Side-chain preferences of an antibody Fv against a bacterial acylphosphatase

The target is a bacterial acylphosphatase, a small enzyme that hydrolyzes acyl phosphates.

Target sequence: MDLKVRKHIYFYGRVQGVGFRYYAVQKAGQLGLAGWVRNRYDGSVEMEVEGAETDIDQMILFLQNRTYIWIEDMRVKSMSLEGEYGFYEREDE

Starting Fv: VH: QVQLVQSGAEVKKPGASVKVSCKAFGYDFTPKIMHWVRQAPGQGLEWVGWIFPYLARTNYAQKFQGRVTMTRDTSISTAYMELSRLRSDDTAVYYCARYNWRGFLFEGFAYWGQGTMVTVSS VL: DIQMTQSPSSVSASVGDRVTIACRASQSINKYLNWYQQRPGKAPQLLIYAASSLHSGVPSRFSGSGSGTDFTLTINSLQPEDFATYYCQQWRGKRNTFGGGTKLEIK

Predicted complex (target, then binder):
């Protein structure tokens, strides 16, 4: 099933300074996901991501499986599709 | 008040399986990793594995691969650890434990369940 | 997996003494090391995280140091409640390992 969703996600834990954004861009590109990722001042990583929900889940699992990335908590909010292409690092907060 | 409450003691015979539960209180269970650690009588701590309840993703210590299964029921905020083909050296107290993060800080296993004694005897 | 070697396995000391406990990793773990205290019949309690940071409520007589492969826990001016077993734990990767423990006994 080809149902697309868009999610706004805050990742908490050991998520900055550990390659999180690099791996997110790499994996999102492989999965054809769209959106962006950035660091926030509070130590969290913020993301918007659009695509098949199973592909979004696969990206989150890929990140959690990195040796030095440790997603302890996530806050997820659904949002309207934007229809954009590509996944990139956005300017830090 | 984070609290982890485990199921009661179990006595099992070799070859059987045991399933220990850990019910979480005082926090959002689904997005937070739960760990399992055991301690045989008079011995040190041994990490068994973790579950990420969000999608039931697990990671097990190599020693337990193939014998341990970690699951969860997010509707009741409960994690489970099942160990199969029990041997007498699986006799131990089994703890669930949770890491703590406070903003930028990773604080290790700050929260522990009370432990579940599993005794395996012929 | 990363092996953690603790020494000594036990130590006898008196109230008021200074005690140092060592932990060595088989490969670099940067500062990704925690220390725990365990009393008989109780779950372990976090003392120190990230090699040197005191957990909330832990008395200042406890301190940790080190990075890379060699770490120490120091207890200044031992109190009666400090007689327990101490464990180090690495968290560099997702596969945690504990040291073998150091039992601190009253002399």

The site spans a helix (D57 to N65), a strand (W70 to M74), and residues in and beside the loops around R14 and D42. Binder residues are marked HC (heavy chain) or LC (light chain), and unmarked residues are the target's. Numbering is sequential along each chain. All structures and binding effects described here are computed, not measured. Each design is made from, and compared with, the best so far, called the reference.

1. HC R57E + HC G103H replaces an arginine that touches L61 and hydrogen-bonds to N65, and a glycine that grazes D42. The design is inferior by the score. The model cannot place it reliably, and neither mutation can be blamed alone.

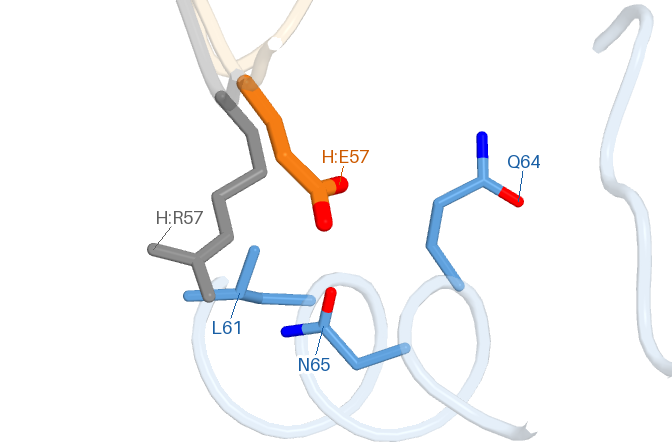
HC R57E near L61, Q64 and N65, with the old side chain gray, the new one orange and target residues blue. The close-ups each come from a single predicted structure, whose polar contacts are dashed; some don't hold up in repeat predictions, and the text doesn't count them.

2. HC Y54K + HC Y99M removes two tyrosines: the first hydrogen-bonds to D57 and lies against I60 and M74, and the second rests on W70. The calculation disfavors the pair. No dependable complex emerges, though lost aromatic packing is a plausible cause.

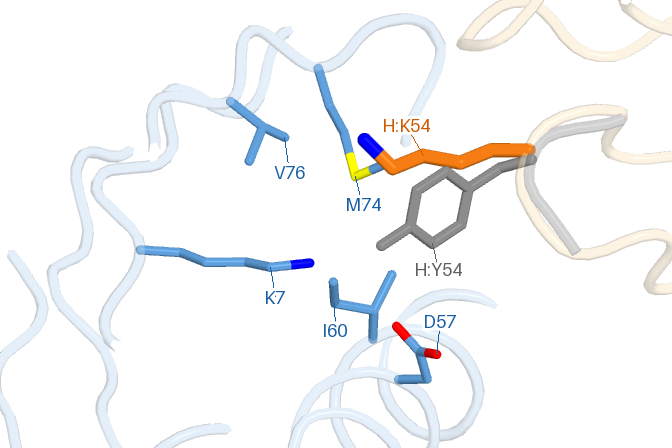
HC Y54K, laid onto the earlier design's pose, near D57, I60 and M74.

3. HC I33L alters a side chain that contacts W70. By the model, this design is less likely to bind. Its placement is uncertain, but since the residues are isomers, side-chain shape probably matters here.

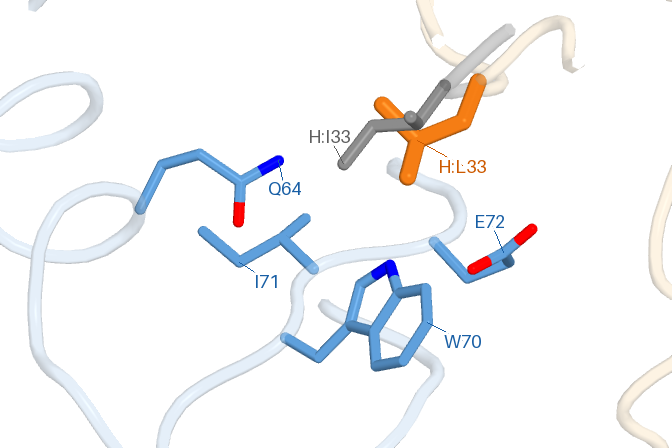
HC I33L near W70, I71 and E72.

4. LC W91D replaces a tryptophan whose backbone hydrogen-bonds to R14. The design is superior by the score and becomes the reference. Aspartate keeps that bond, adds a salt bridge to R14 and touches W70. HC F106 settles against G13, R14 and W70, while HC W101 leaves G13. Charge pairing and reduced bulk may both contribute.

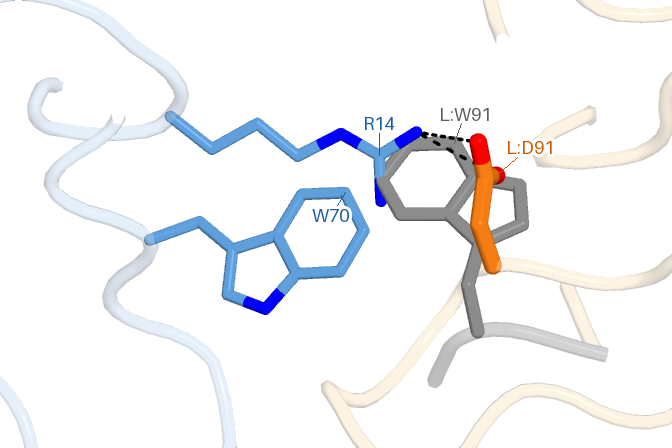
LC W91D with R14 and W70.

5. HC Y99M, now alone, exchanges the ring resting on W70 for a flexible thioether. The calculation strongly disfavors it. No trustworthy structure results, but the outcome suggests that methionine cannot reproduce the ring's packing.

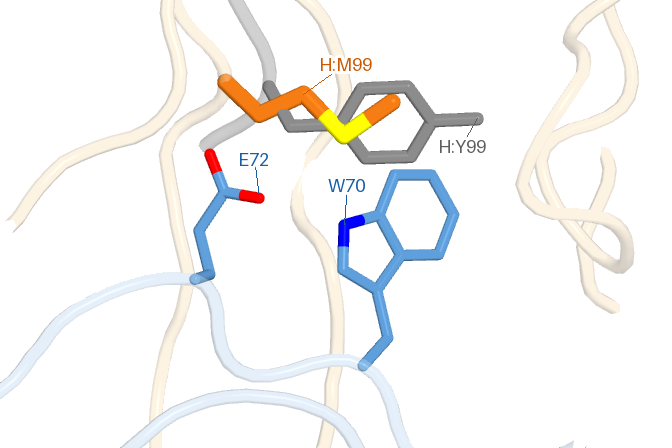
HC Y99M with W70 and E72.

6. HC W101V shrinks a residue touching Y12, E72 and D73. The design is about level by the score, so the reference stands. Valine retains Y12 and E72, HC F104 gains a backbone hydrogen bond with D42, and HC P31 loses D73. These changes may cancel.

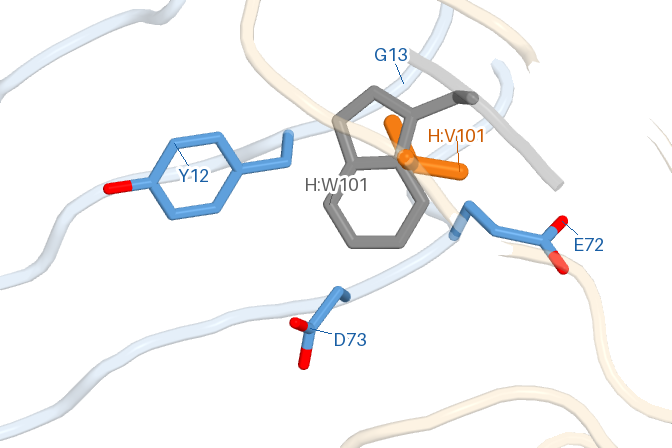
HC W101V near Y12, E72 and D73.

7. HC P31L + HC F104H changes a proline against D73 and M74 and a phenylalanine against Y41, D42 and G43. The design is less likely to bind, by the model. Leucine makes a backbone hydrogen bond with M74, and histidine bonds to the Y41 backbone. These added bonds leave the decline unexplained.

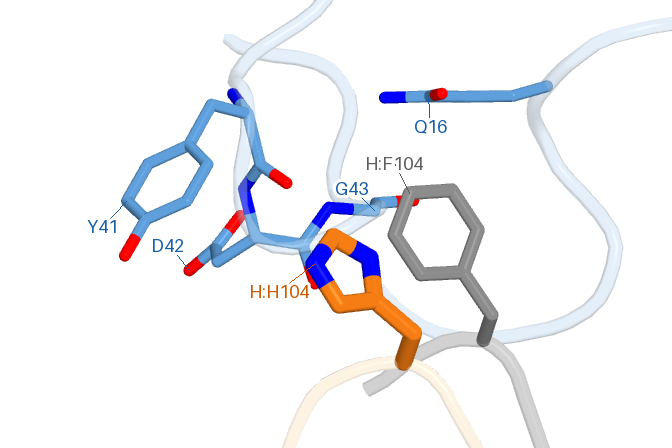
HC F104H near Y41, D42 and G43.

8. HC W50S + LC N96M alters residues that only brush Q64 and W70, respectively. The result is inferior by the score. Methionine packs against W70, but serine makes no lasting target contact and HC P31 loses D73. The tryptophan may support the neighboring loops, although its effect is not isolated.

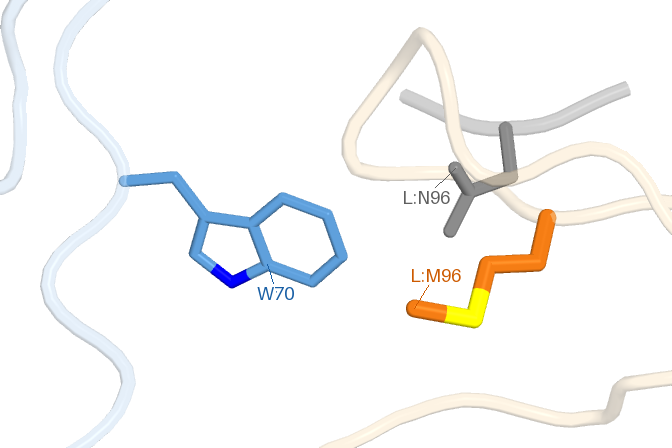
LC N96M beside W70.

9. LC K94L replaces a lysine that lies on W70 and hydrogen-bonds to the backbones of Q64, R66 and I69. By the model, binding is far less likely, and no clear binding mode remains. The lysine probably caps carbonyls at the helix end, which leucine cannot do.

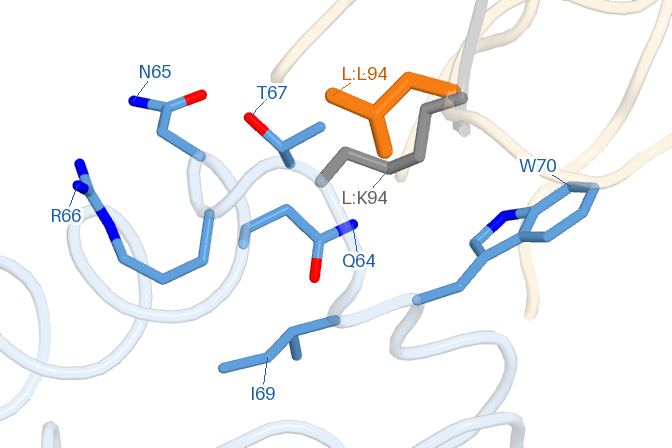
LC K94L near Q64, R66, I69 and W70.

10. LC K94I puts isoleucine in place of the same lysine, with its backbone partners and W70 contact. This design is far inferior by the score and cannot be positioned with confidence. Hydrophobic bulk of either shape appears unable to replace the ammonium group.

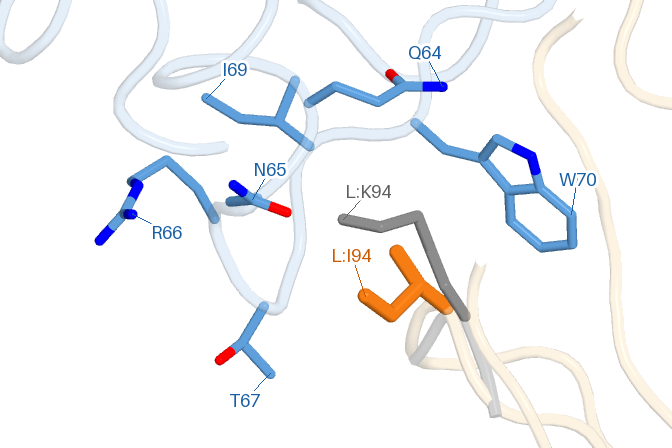
LC K94I near Q64, R66, I69 and W70.

11. HC R57I replaces an arginine that, in the current reference, only packs against L61. The calculation favors the mutation, and it is carried forward. Isoleucine contacts both L61 and Q64, suggesting that a compact nonpolar residue suits this helix face better than a long charged one.

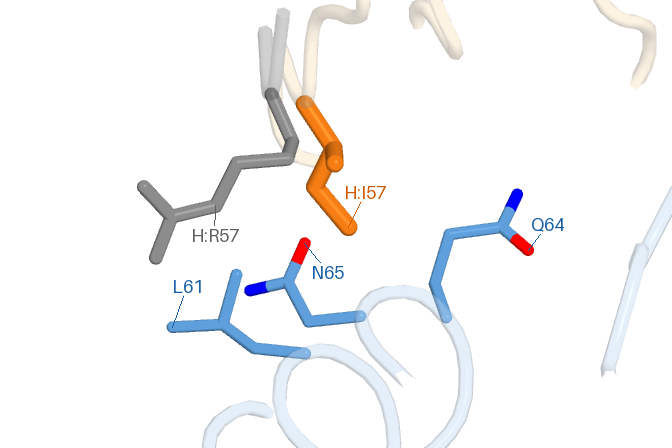
HC R57I near L61, Q64 and N65.

12. HC W101V returns in a reference where the tryptophan touches only Y12. This time the design is superior by the score and becomes the reference. Valine lies against E72, and the salt bridge of HC K32 moves from D73 to E72. The contrast with design 6 suggests that the benefit depends on how the Fv sits once HC I57 is present.

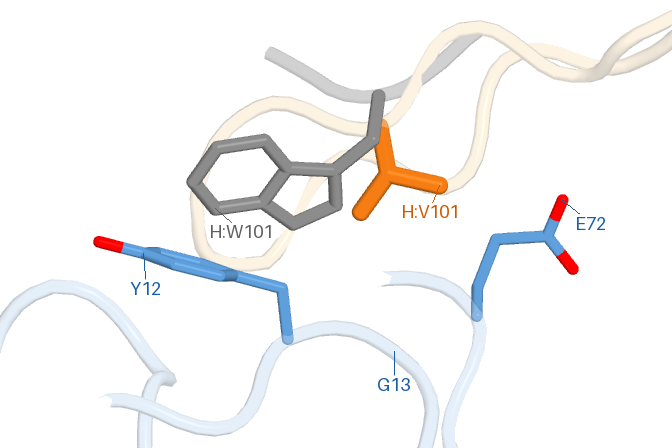
HC W101V near Y12, G13 and E72.

13. HC I33R + LC D91F replaces the isoleucine against W70 and E72 and the aspartate paired with R14. The calculation strongly disfavors the design. Arginine bonds to Q64, the I71 backbone and E72, but the R14 salt bridge disappears, HC K32 returns to D73 and HC H35 leaves W70. Either the lost charge pair or crowding by arginine could be responsible.

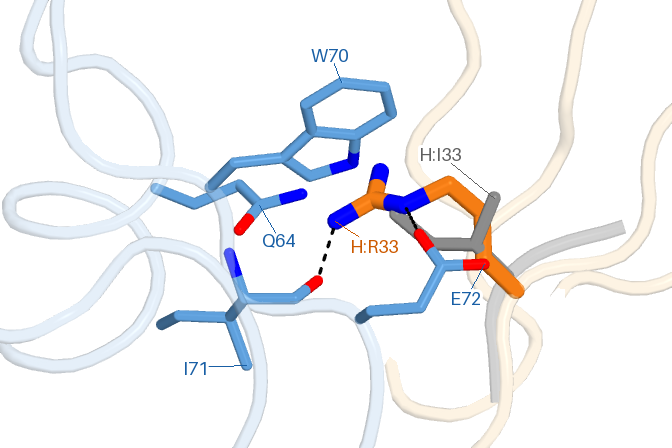
HC I33R near Q64, W70, I71 and E72.

14. HC F106D + LC Y32E puts acids in place of a phenylalanine contacting G13, R14, W70 and E72 and a tyrosine against R14. The design is far less likely to bind, by the model, and its geometry is unresolved. Any attraction to R14 apparently fails to repay the lost aromatic packing.

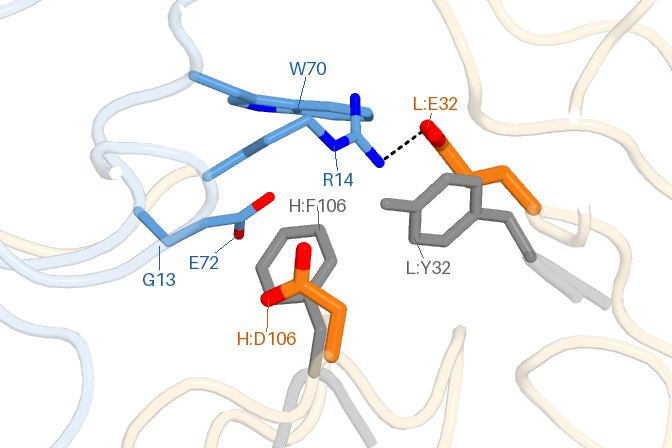
HC F106D + LC Y32E near G13, R14, W70 and E72.

15. HC F106K changes only the phenylalanine lodged among G13, R14, W70 and E72. It is far inferior by the score. Lysine forms a salt bridge with E72 but brings positive charge close to R14, while HC K32 loses E72 and HC F104 loses its D42 backbone bond. Repulsion and loss of the ring probably outweigh the new pairing.

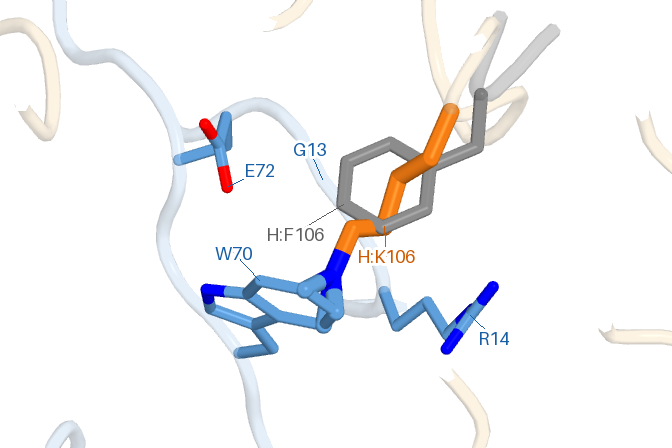
HC F106K near G13, R14, W70 and E72.

16. HC P31G + HC F52H changes a proline that now packs and backbone-bonds with M74, and a phenylalanine against Q64 and M74. The calculation disfavors the pair. Glycine keeps only the backbone bond, and histidine keeps only M74. HC Y54 gains K7 and V76, but HC I33 and HC H35 leave W70, and HC K32 loses its salt bridge. Thinner packing may explain the result.

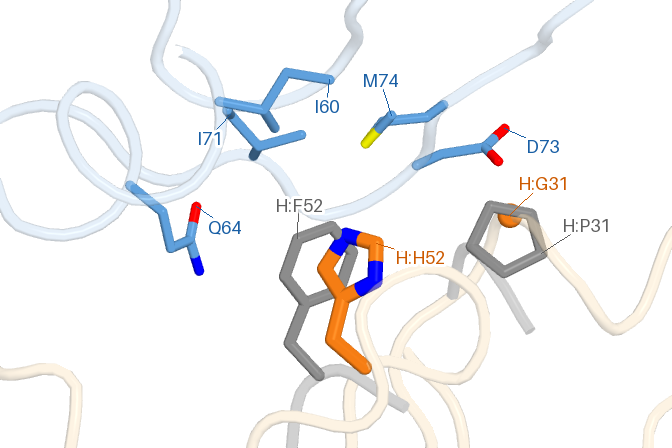
HC P31G + HC F52H near Q64, D73 and M74.

17. HC P31G + HC F104G changes the same proline at M74 and removes a ring touching Q16, D42 and G43. The design is far superior by the score and becomes the reference. The glycines keep the backbone bonds to M74 and D42. HC G103 gains a backbone bond with G13 and HC H35 hydrogen-bonds to E72, although HC I33, HC H35 and HC Y99 all leave W70. Smaller, more flexible residues may let the loops seat closer, but neither mutation can be credited alone.

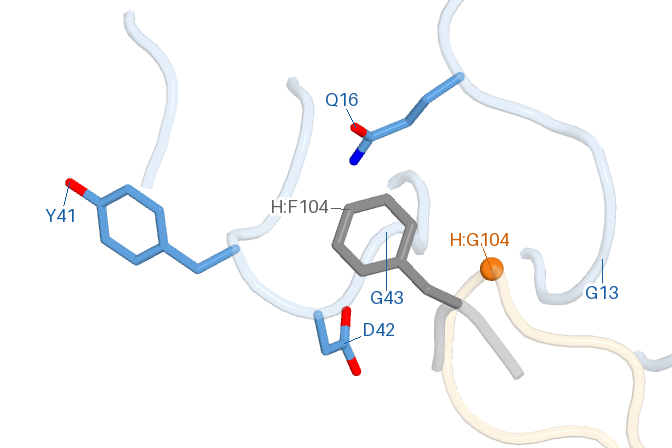
HC F104G near G13, Q16, D42 and G43.

18. HC K32N shortens a lysine lying against D73. By the model, the design is less likely to bind. Asparagine keeps that contact and adds a hydrogen bond to D73, so the cost may lie in removing positive charge beside the acidic E72 and D73.

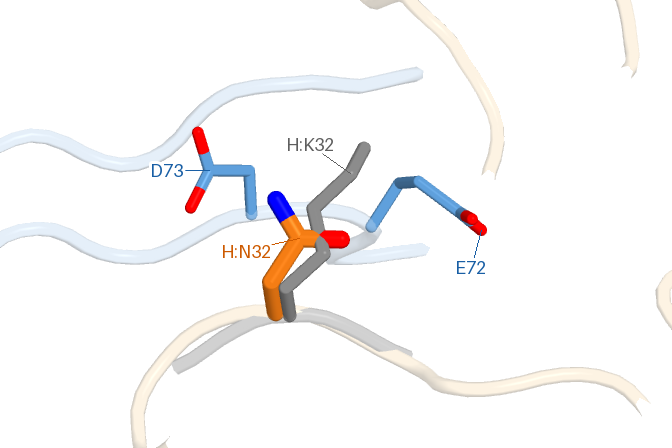
HC K32N with E72 and D73.

The best design overall is design 17, which the calculation strongly favors over the start. It carries HC P31G + HC R57I + HC W101V + HC F104G + LC W91D, and its interface is predicted with confidence.

Final Fv: VH: QVQLVQSGAEVKKPGASVKVSCKAFGYDFTGKIMHWVRQAPGQGLEWVGWIFPYLAITNYAQKFQGRVTMTRDTSISTAYMELSRLRSDDTAVYYCARYNVRGGLFEGFAYWGQGTMVTVSS VL: DIQMTQSPSSVSASVGDRVTIACRASQSINKYLNWYQQRPGKAPQLLIYAASSLHSGVPSRFSGSGSGTDFTLTINSLQPEDFATYYCQQDRGKRNTFGGGTKLEIK

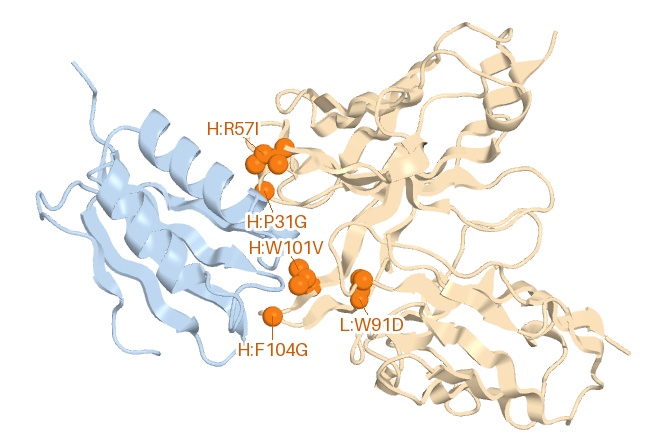
The final complex, with the target pale blue, the binder pale orange and side chains that differ from the start as orange spheres.

Around R14 and W70, the predictions favor an acid at LC 91, an aromatic ring at HC 106, and a lysine at LC 94 to reach the backbone at the helix end. Along the helix they favor compact nonpolar packing at HC 57, beside the retained HC F52, HC Y54 and HC L55. Near E72 and D73 they prefer lysine at HC 32, isoleucine at HC 33, tyrosine at HC 99 and, with HC I57 present, valine at HC 101. Glycines at HC 31 and HC 104 are favored as a pair, meeting the target backbone to backbone.

The clearest things to avoid, by the model, are aliphatic residues at LC 94, charge at HC 106, methionine at HC 99, and arginine at HC 33 combined with phenylalanine at LC 91. An extra hydrogen bond or salt bridge does not by itself improve predicted binding when it costs packing or a suitable charge.